The binder covered an exposed β-sheet edge on the UPF0102 protein HZ996_01660 from Flavobacteriales, along with nearby loops and part of a helix. It was a 64-residue minibinder that laid one strand along that edge, with a helix resting nearby. All the structures and outcomes here came from computation, and none was measured.

Target sequence: MTHAQEFGRWGEDKATNFLARLGYEILERNWRGAEGEIDILARHENEMVVVEVKTRAEPVDGDEYIRDAQAHRLLDAAEFWMEKRNLEAELRCDLILVIGNSENYRIKHIQDAWRGGPQEL

Starting binder: VKLTRLERFLERLERNGKPGKVTWIAMFPSPKTGLSMAIELDENDPDREAKAEAARREFLELVR

In silico complex, binder last:
């Protein structure tokens, strides 16, 4: 495992713990479907929540959204996951930024974090 | 089902084009004690990082 992979995993662990402490039910981590990969899939208040995690040592301009093509892949993957399990629920796509290091970090949780939709540039 | 997901995505963009609720938290773990402090940050406060650092210093003194 590379240093970058270790840092990314640390950030995902922190995002997962944050969601769990808020009452989210964690259903999958790093789930790979035919149509894409989901960092965290969770359930909260009757919604299925697809969570993208971005881990950074320092803040990065332009990081606070999910690009349209990625949002489509995430939503498609979540639908596939639910279909295989005969589940139906409202879908939400969130972004969690984990910024900093193991001694001092920030979590920014952006619900419904899709910007730059198909036609809005 | 695919249409439903896309339709809701487009409806959210069409309705306001903004993300939903934003929660921003500074986390200060203390590995030696296993305790952590979490402080919600006000995105509209330009002093938010200075306030978080002051709180971090106070927390670390308390858990020494």
């Amino acid at each position: 495992m590379t240093h970058a992979q270790e840092f990314g995993r640390w950030g995902e662990d922190k995002a997962t713990n944050f969601l769990a402490r808020l009452g989210y039910e964690i259903l999958e981590r790093n789930w790979r479907g035919a149509e894409g990969e989901i960092d965290i899939l969770a359930r909260h208040e009757n919604e299925m929540v697809v969570v993208e995690v971005k881990t950074r040592a320092e803040p990065v301009d332009g990081d606070e959204y999910i690009r349209d093509a990625q949002a489509h892949r995430l939503l498609d993957a979540a639908e596939f996951w639910m279909e295989k399990r005969n589940l139906e629920a409202e879908l939400r796509c969130d972004l969690i930024l984990v910024i900093g290091n193991s001694e001092n970090y920030r979590i920014k949780h952006i619900q419904d974090a899709w910007r730059g939709g198909p036609q809005e540039l | 089902v695919k249409l439903t997901r896309l339709e809701r995505f487009l409806e959210r963009l069409e309705r306001n084009g903004k993300p939903g609720k934003v929660t921003w938290i500074a986390m200060f773990p203390s590995p030696k004690t296993g305790l952590s402090m979490a402080i919600e940050l006000d995105e509209n406060d330009p002093d938010r990082e200075a306030k978080a650092e002051a709180a971090r210093r106070e927390f670390l003194e308390l858990v020494r």

Every mutation was made in the binder, and each mutant was compared with the running best, initially the starting sequence.

## Mutant 1: positions 27 and 41

Tyrosine in place of Met27, with phenylalanine in place of Leu41, ranked better. Like methionine, Tyr27 hydrogen-bonded through its backbone to target Tyr105 and lay against Tyr105 and Ile107, a hydrophobic patch suited to a ring. Phe41 lost leucine's faint contact with target Arg106. Neither mutation could be credited alone, and both were carried forward.

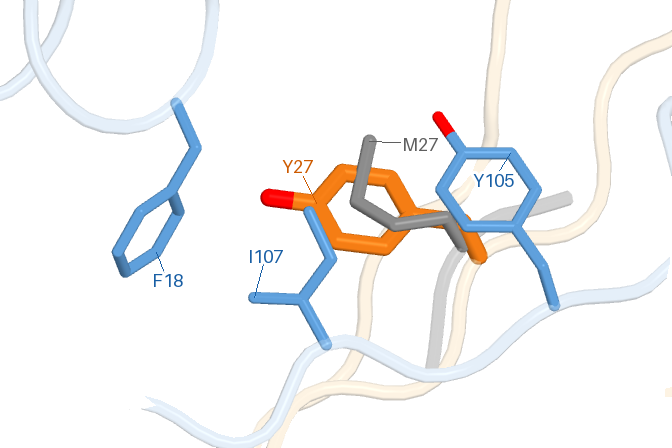
Tyrosine in place of Met27 near target Phe18, Tyr105 and Ile107, with the old side chain gray, the new one orange and target residues blue. Only one of the repeated predictions is pictured each time, with dashes for its possible hydrogen bonds; only those that persist from model to model count as bonds in the text.

## Mutant 2: positions 4 and 5

Methionine in place of Thr4, with glutamate in place of Arg5, was computed to be unfavorable. Met4 gained contact with target Glu90, but Glu5 gave up arginine's contact with target Glu79 and only grazed Pro118. An acid may have been unwelcome near that acidic helix, though the two mutations were not separated.

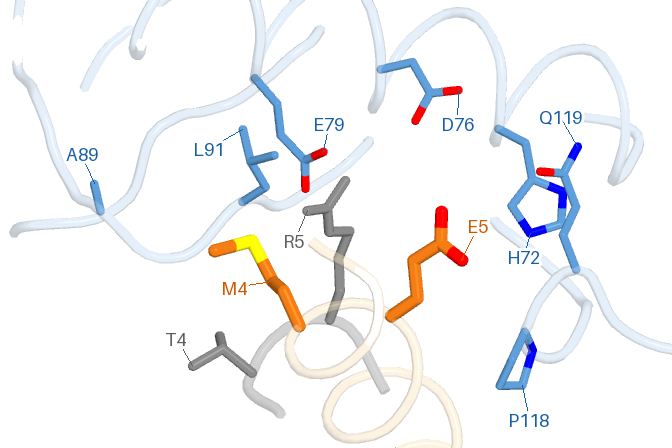
Methionine in place of Thr4 and glutamate in place of Arg5, with target Asp76, Glu79 and Pro118.

## Mutant 3: position 9

With tyrosine in place of Phe9, predicted affinity fell sharply. Phe9 had rested against target Trp114, whereas the mutant could not be placed reliably. The contacts did not explain why one hydroxyl mattered so much.

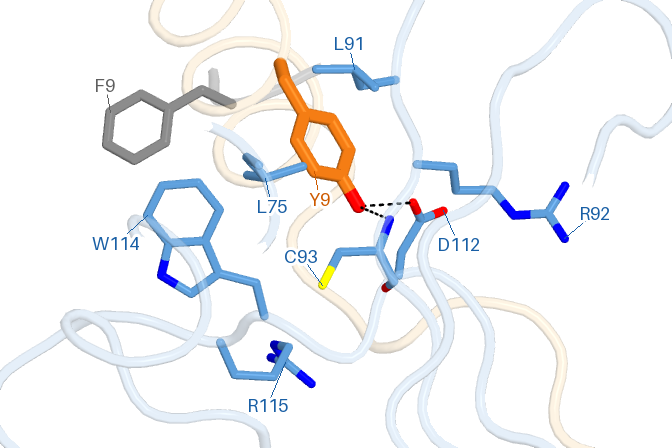
Tyrosine in place of Phe9, with target Leu75, Asp112 and Trp114.

## Mutant 4: position 8

Methionine in place of Arg8 was predicted to destabilize the complex greatly. Arg8 had formed a salt bridge with target Glu47, which neutral methionine cannot make. That loss may be why no dependable binding arrangement emerged.

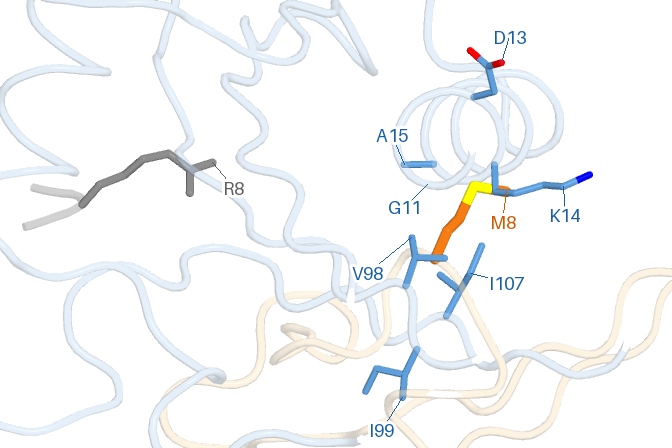
Methionine in place of Arg8, overlaid on the earlier pose, with target Asp13, Lys14 and Ile107.

## Mutant 5: position 24

Methionine in place of Trp24 ranked far worse. The indole had lain against target Arg106 and Lys108, whose long, positively charged side chains suit a broad aromatic face. Flexible methionine probably could not supply that surface, and its complex was modelled without confidence.

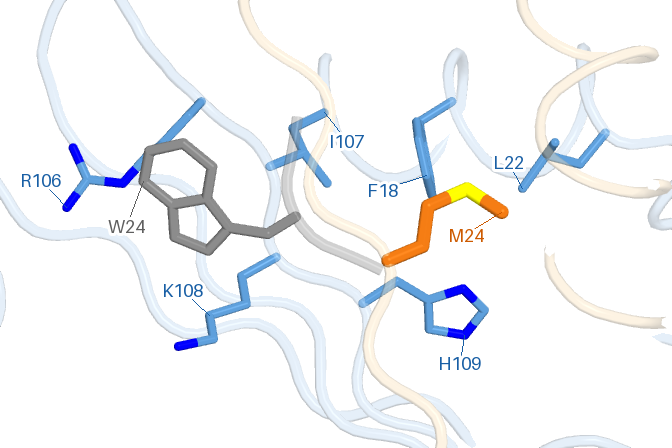
Methionine in place of Trp24, with target Arg106 and Lys108.

## Mutant 6: position 29

For histidine in place of Pro29, the predicted effect was strongly positive. Proline had nestled against target Glu103 and Tyr105, while His29 made a backbone hydrogen bond with Glu103. Proline lacks an amide hydrogen, so replacing it probably let the strand pairing extend. This mutant became the running best.

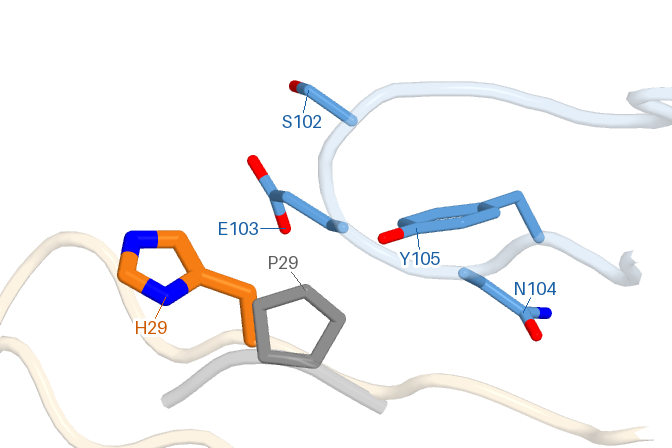
Histidine in place of Pro29, with target Glu103 and Tyr105.

## Mutant 7: positions 6 and 27

Lysine in place of Leu6, with alanine in place of Tyr27, ranked about the same. Ala27 kept its contacts with target Tyr105 but lost Ile107. The binder shifted, and Lys6, unlike leucine, reached target Leu75, Asp76 and Glu79, taking over Arg5's salt bridge to Asp76. Gains and losses may have cancelled, and neither mutation was kept.

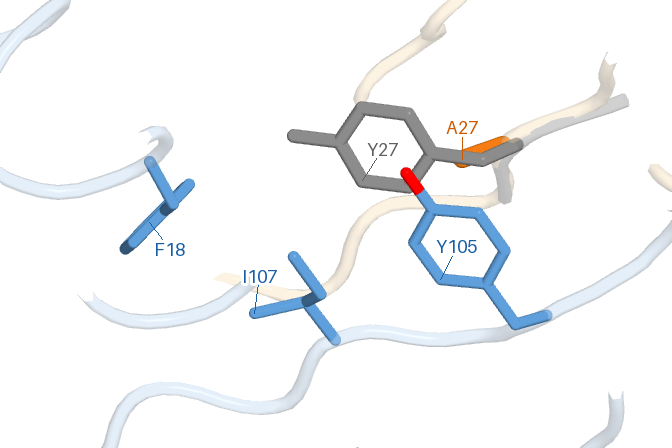
Alanine in place of Tyr27, with target Phe18, Tyr105 and Ile107.

## Mutant 8: position 27

On its own, alanine in place of Tyr27 lowered predicted affinity. The backbone bond to target Tyr105 survived, but a methyl group could not reach Ile107. That may have contributed, as may binder Arg5's lost contact with target Asp76.

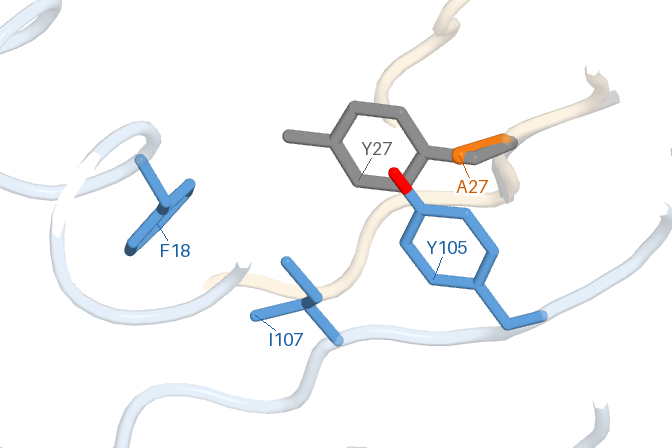
Alanine in place of Tyr27, beside target Tyr105 and Ile107.

## Mutant 9: position 9

Tyrosine in place of Phe9, now alongside His29, had a neutral predicted effect. In a shifted pose, Tyr9 kept the contact with target Trp114, added Leu75 and Arg92, and hydrogen-bonded to Asp112 and the Cys93 backbone. Binder Arg5 and Arg12 lost hold of target Asp76 and Trp114, respectively, perhaps offsetting those gains. Phe9 stayed.

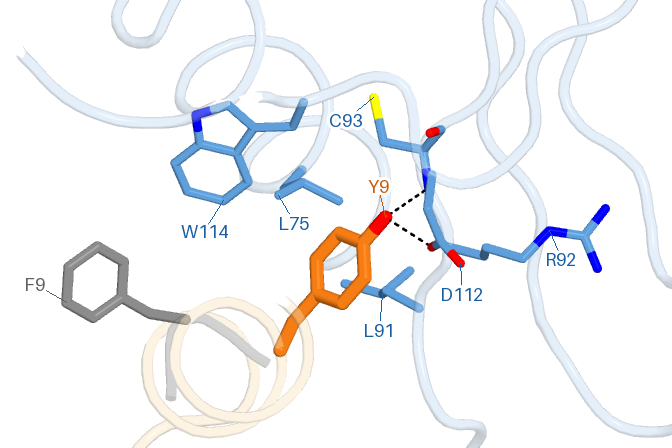
Tyrosine in place of Phe9, with target Cys93, Asp112 and Trp114.

## Mutant 10: position 24

Phenylalanine in place of Trp24 was computed to be unfavorable. It still touched target Arg106 and Lys108, and it cost less than methionine had in an earlier background. This suggested that an aromatic ring helped here and that the larger indole covered those side chains best.

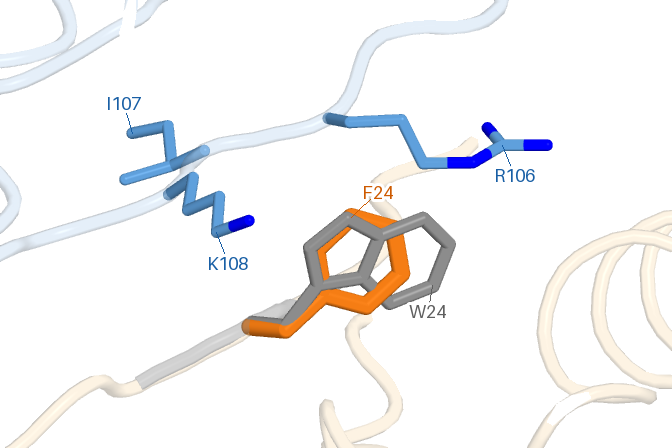
Phenylalanine in place of Trp24, with target Arg106 and Lys108.

## Mutant 11: position 56

Predicted affinity rose with tyrosine in place of Arg56. Both residues leaned on target Asn104 from the binder's second helix, but binder Glu53 now gained a hydrogen bond to Asn104 and a salt bridge to target Arg106. Removing a nearby positive charge may have freed Glu53 for these partners. Tyr56 joined the running best.

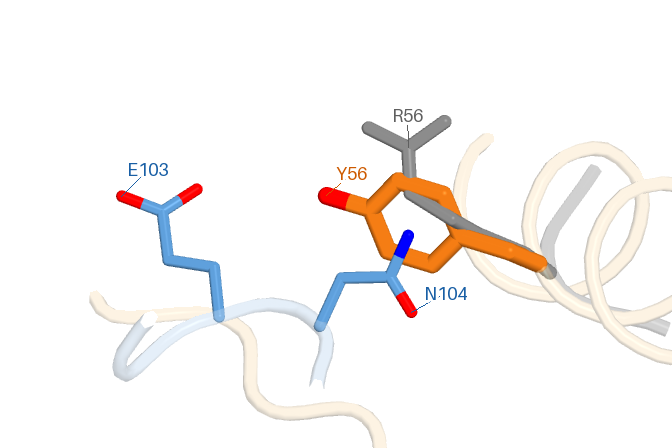
Tyrosine in place of Arg56, with target Glu103 and Asn104.

## Mutant 12: positions 9 and 18

Tyrosine in place of both Phe9 and Lys18 left the ranking essentially unchanged. Tyr9 retained target Trp114, traded His72 for several other neighbors and hydrogen-bonded to Asp112. Tyr18, in a loop where lysine had made no lasting contact, bonded to the backbone of target Trp114 and Arg115. The extra contacts brought no predicted benefit, and the pair was dropped.

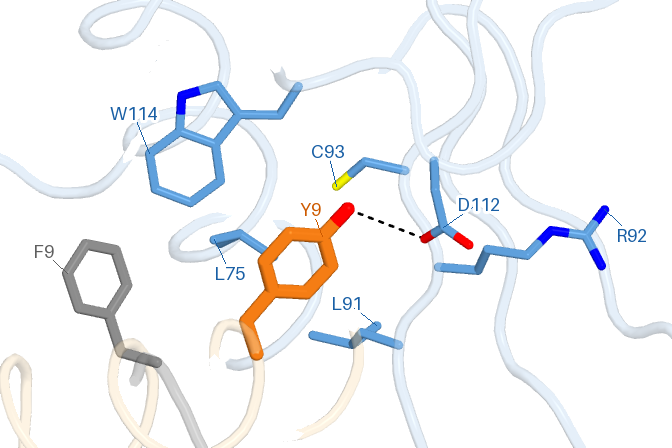
Tyrosine in place of Phe9, with target Leu91, Asp112 and Trp114.

## Mutant 13: position 6

Lysine in place of Leu6, alone this time, ranked far worse. Neither residue held a stable target contact, yet the binder adopted a different pose. Leucine may have helped position the first helix, but the contacts offered no direct explanation.

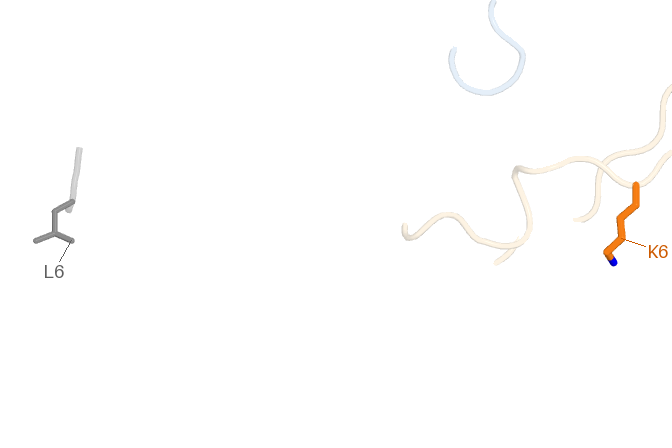
Lysine in place of Leu6, with no target residue close enough to draw.

## Mutant 14: position 28

The predicted effect of asparagine in place of Phe28 was strongly negative. Phe28 had covered target Asn104 from the pairing strand, and the mutant gave no trustworthy pose. Small, polar asparagine offers less surface and favors strands less, and either could have mattered.

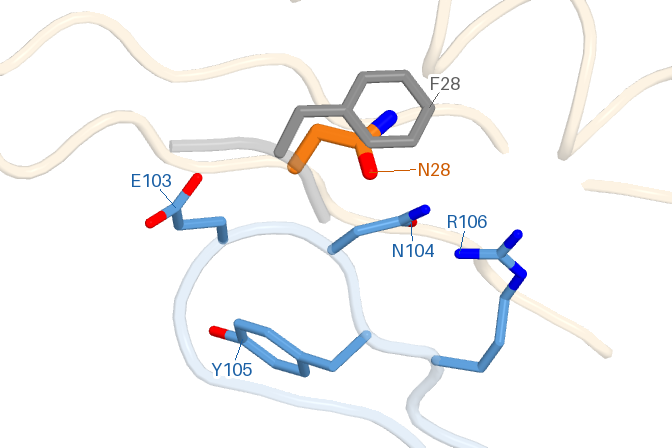
Asparagine in place of Phe28, overlaid on the earlier pose, with target Asn104 and Arg106.

## Mutant 15: position 5

Asparagine in place of Arg5 made little difference to predicted affinity. The salt bridge with target Glu79 gave way to glancing contacts with His72, Leu75, Asp76 and Glu79, so it appeared dispensable. The running best kept Arg5.

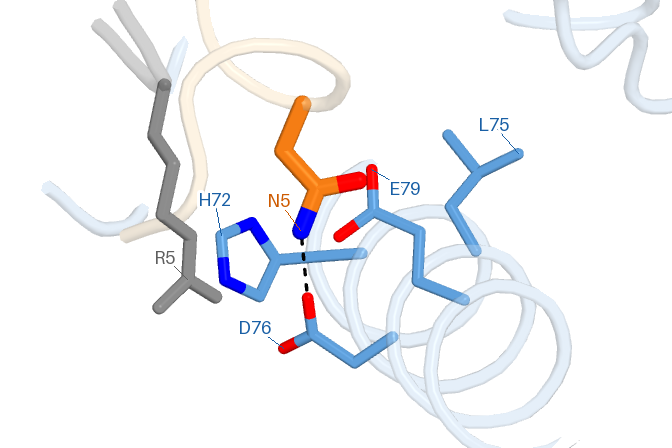
Asparagine in place of Arg5, with target His72, Leu75, Asp76 and Glu79.

## Mutant 16: positions 22 and 52

Glutamate in place of Val22, with glutamine in place of Ala52, was computed to be highly unfavorable. Valine had fitted against target Lys108 and Ile110; Glu22 formed a salt bridge with Lys108 but put a charge beside hydrophobic Ile110. Gln52 hydrogen-bonded to target Asn104 and pressed more closely than alanine on Arg106, which lost its contacts with binder Ala26 and Glu53. Either mutation could have been responsible.

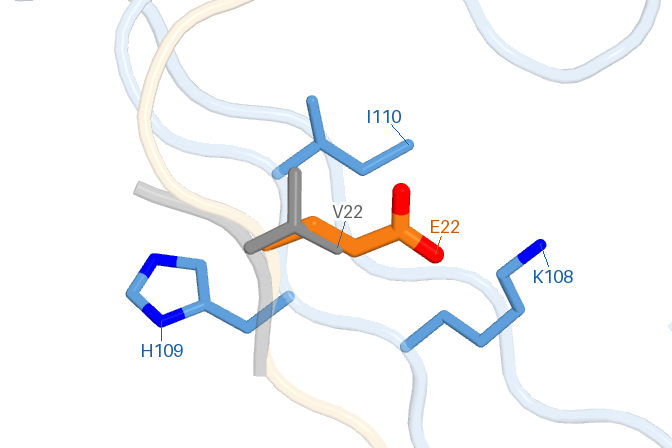
Glutamate in place of Val22, with target Lys108, His109 and Ile110.

## Mutant 17: position 49

Lysine in place of Glu49 was predicted to destabilize the complex. Glutamate's salt bridge with target Arg106 disappeared, and lysine found no steady partner. Binder Glu53 also lost its bond to target Asn104. The basic patch probably preferred an acid opposite it.

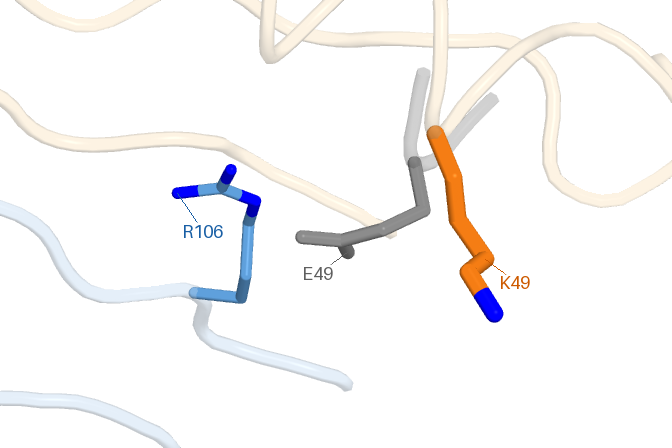
Lysine in place of Glu49, with target Arg106.

## Mutant 18: positions 6 and 18

Predicted affinity dropped steeply with lysine in place of Leu6 and tyrosine in place of Lys18. Neither original residue had a persistent target contact, and the mutant's placement was uncertain. Lys6 was the likelier cause, having ranked far worse alone in the same background.

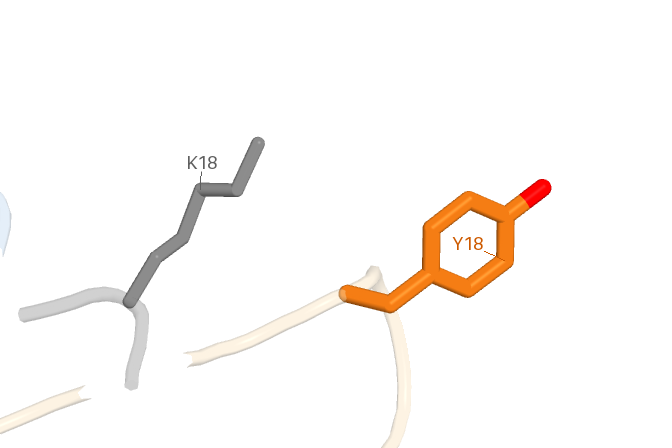
Tyrosine in place of Lys18, overlaid on the earlier pose, with no target residue close enough to draw.

## Mutant 19: position 27

Alanine in place of Tyr27, now alongside Tyr56, ranked about level and was not kept. It again held target Tyr105 and lost Ile107, while binder Leu6 and Phe9 gained contact with target Leu121. The ring's contribution therefore seemed to depend on the rest of the interface.

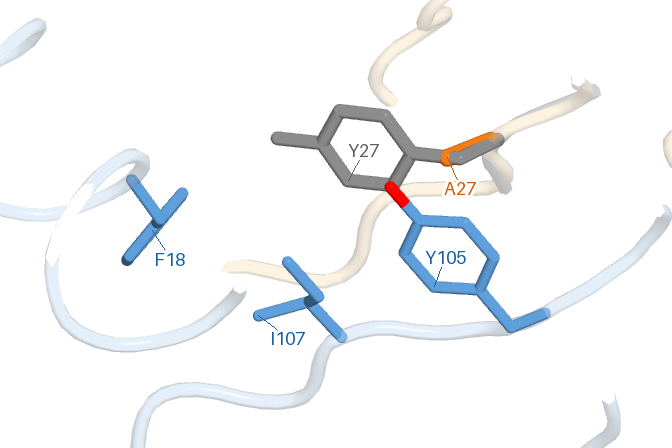
Alanine in place of Tyr27, near target Phe18, Tyr105 and Ile107.

## The overall picture

The best design was mutant 11, carrying Tyr27, His29, Phe41 and Tyr56. It ranked far better than the start, and its interface was predicted with confidence.

Final binder: VKLTRLERFLERLERNGKPGKVTWIAYFHSPKTGLSMAIEFDENDPDREAKAEAAYREFLELVR

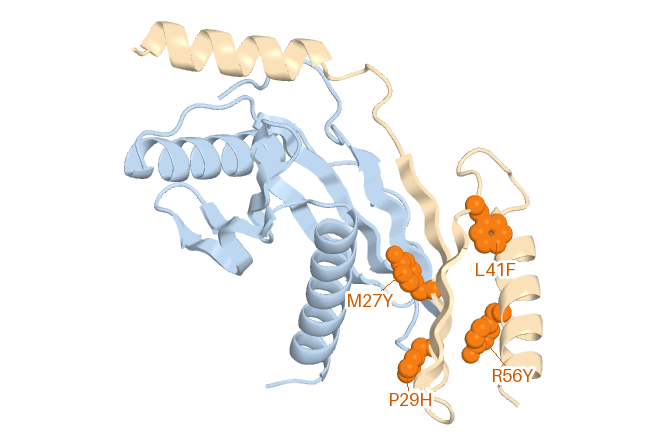
The final complex, with the target pale blue, the binder pale orange and side chains that differ from the start as orange spheres.

The predictions favored a binder strand spanning positions 21 to 29, paired by backbone hydrogen bonds with target Gln111, His109, Ile107, Tyr105 and Glu103. Histidine outperformed proline at 29, probably by completing that pairing. Along the strand, they favored tryptophan at 24 over target Arg106 and Lys108, and phenylalanine at 28 against target Asn104. Hydrophobic Val22 and Ile25 met target Ile110 and Phe18, respectively, though neither was tested alone. Tyrosine at 27 helped in only some backgrounds.

On the binder's second helix, the predictions favored acids facing target Arg106, as at 49 and 53, and tyrosine at 56. On the first, Leu6, Arg8 and Phe9 were the safer choices, while position 5 tolerated a neutral residue. The changes to avoid were shrinking the aromatics at 24 and 28, reversing the charge at 49, and adding polar contacts at the expense of those already in place.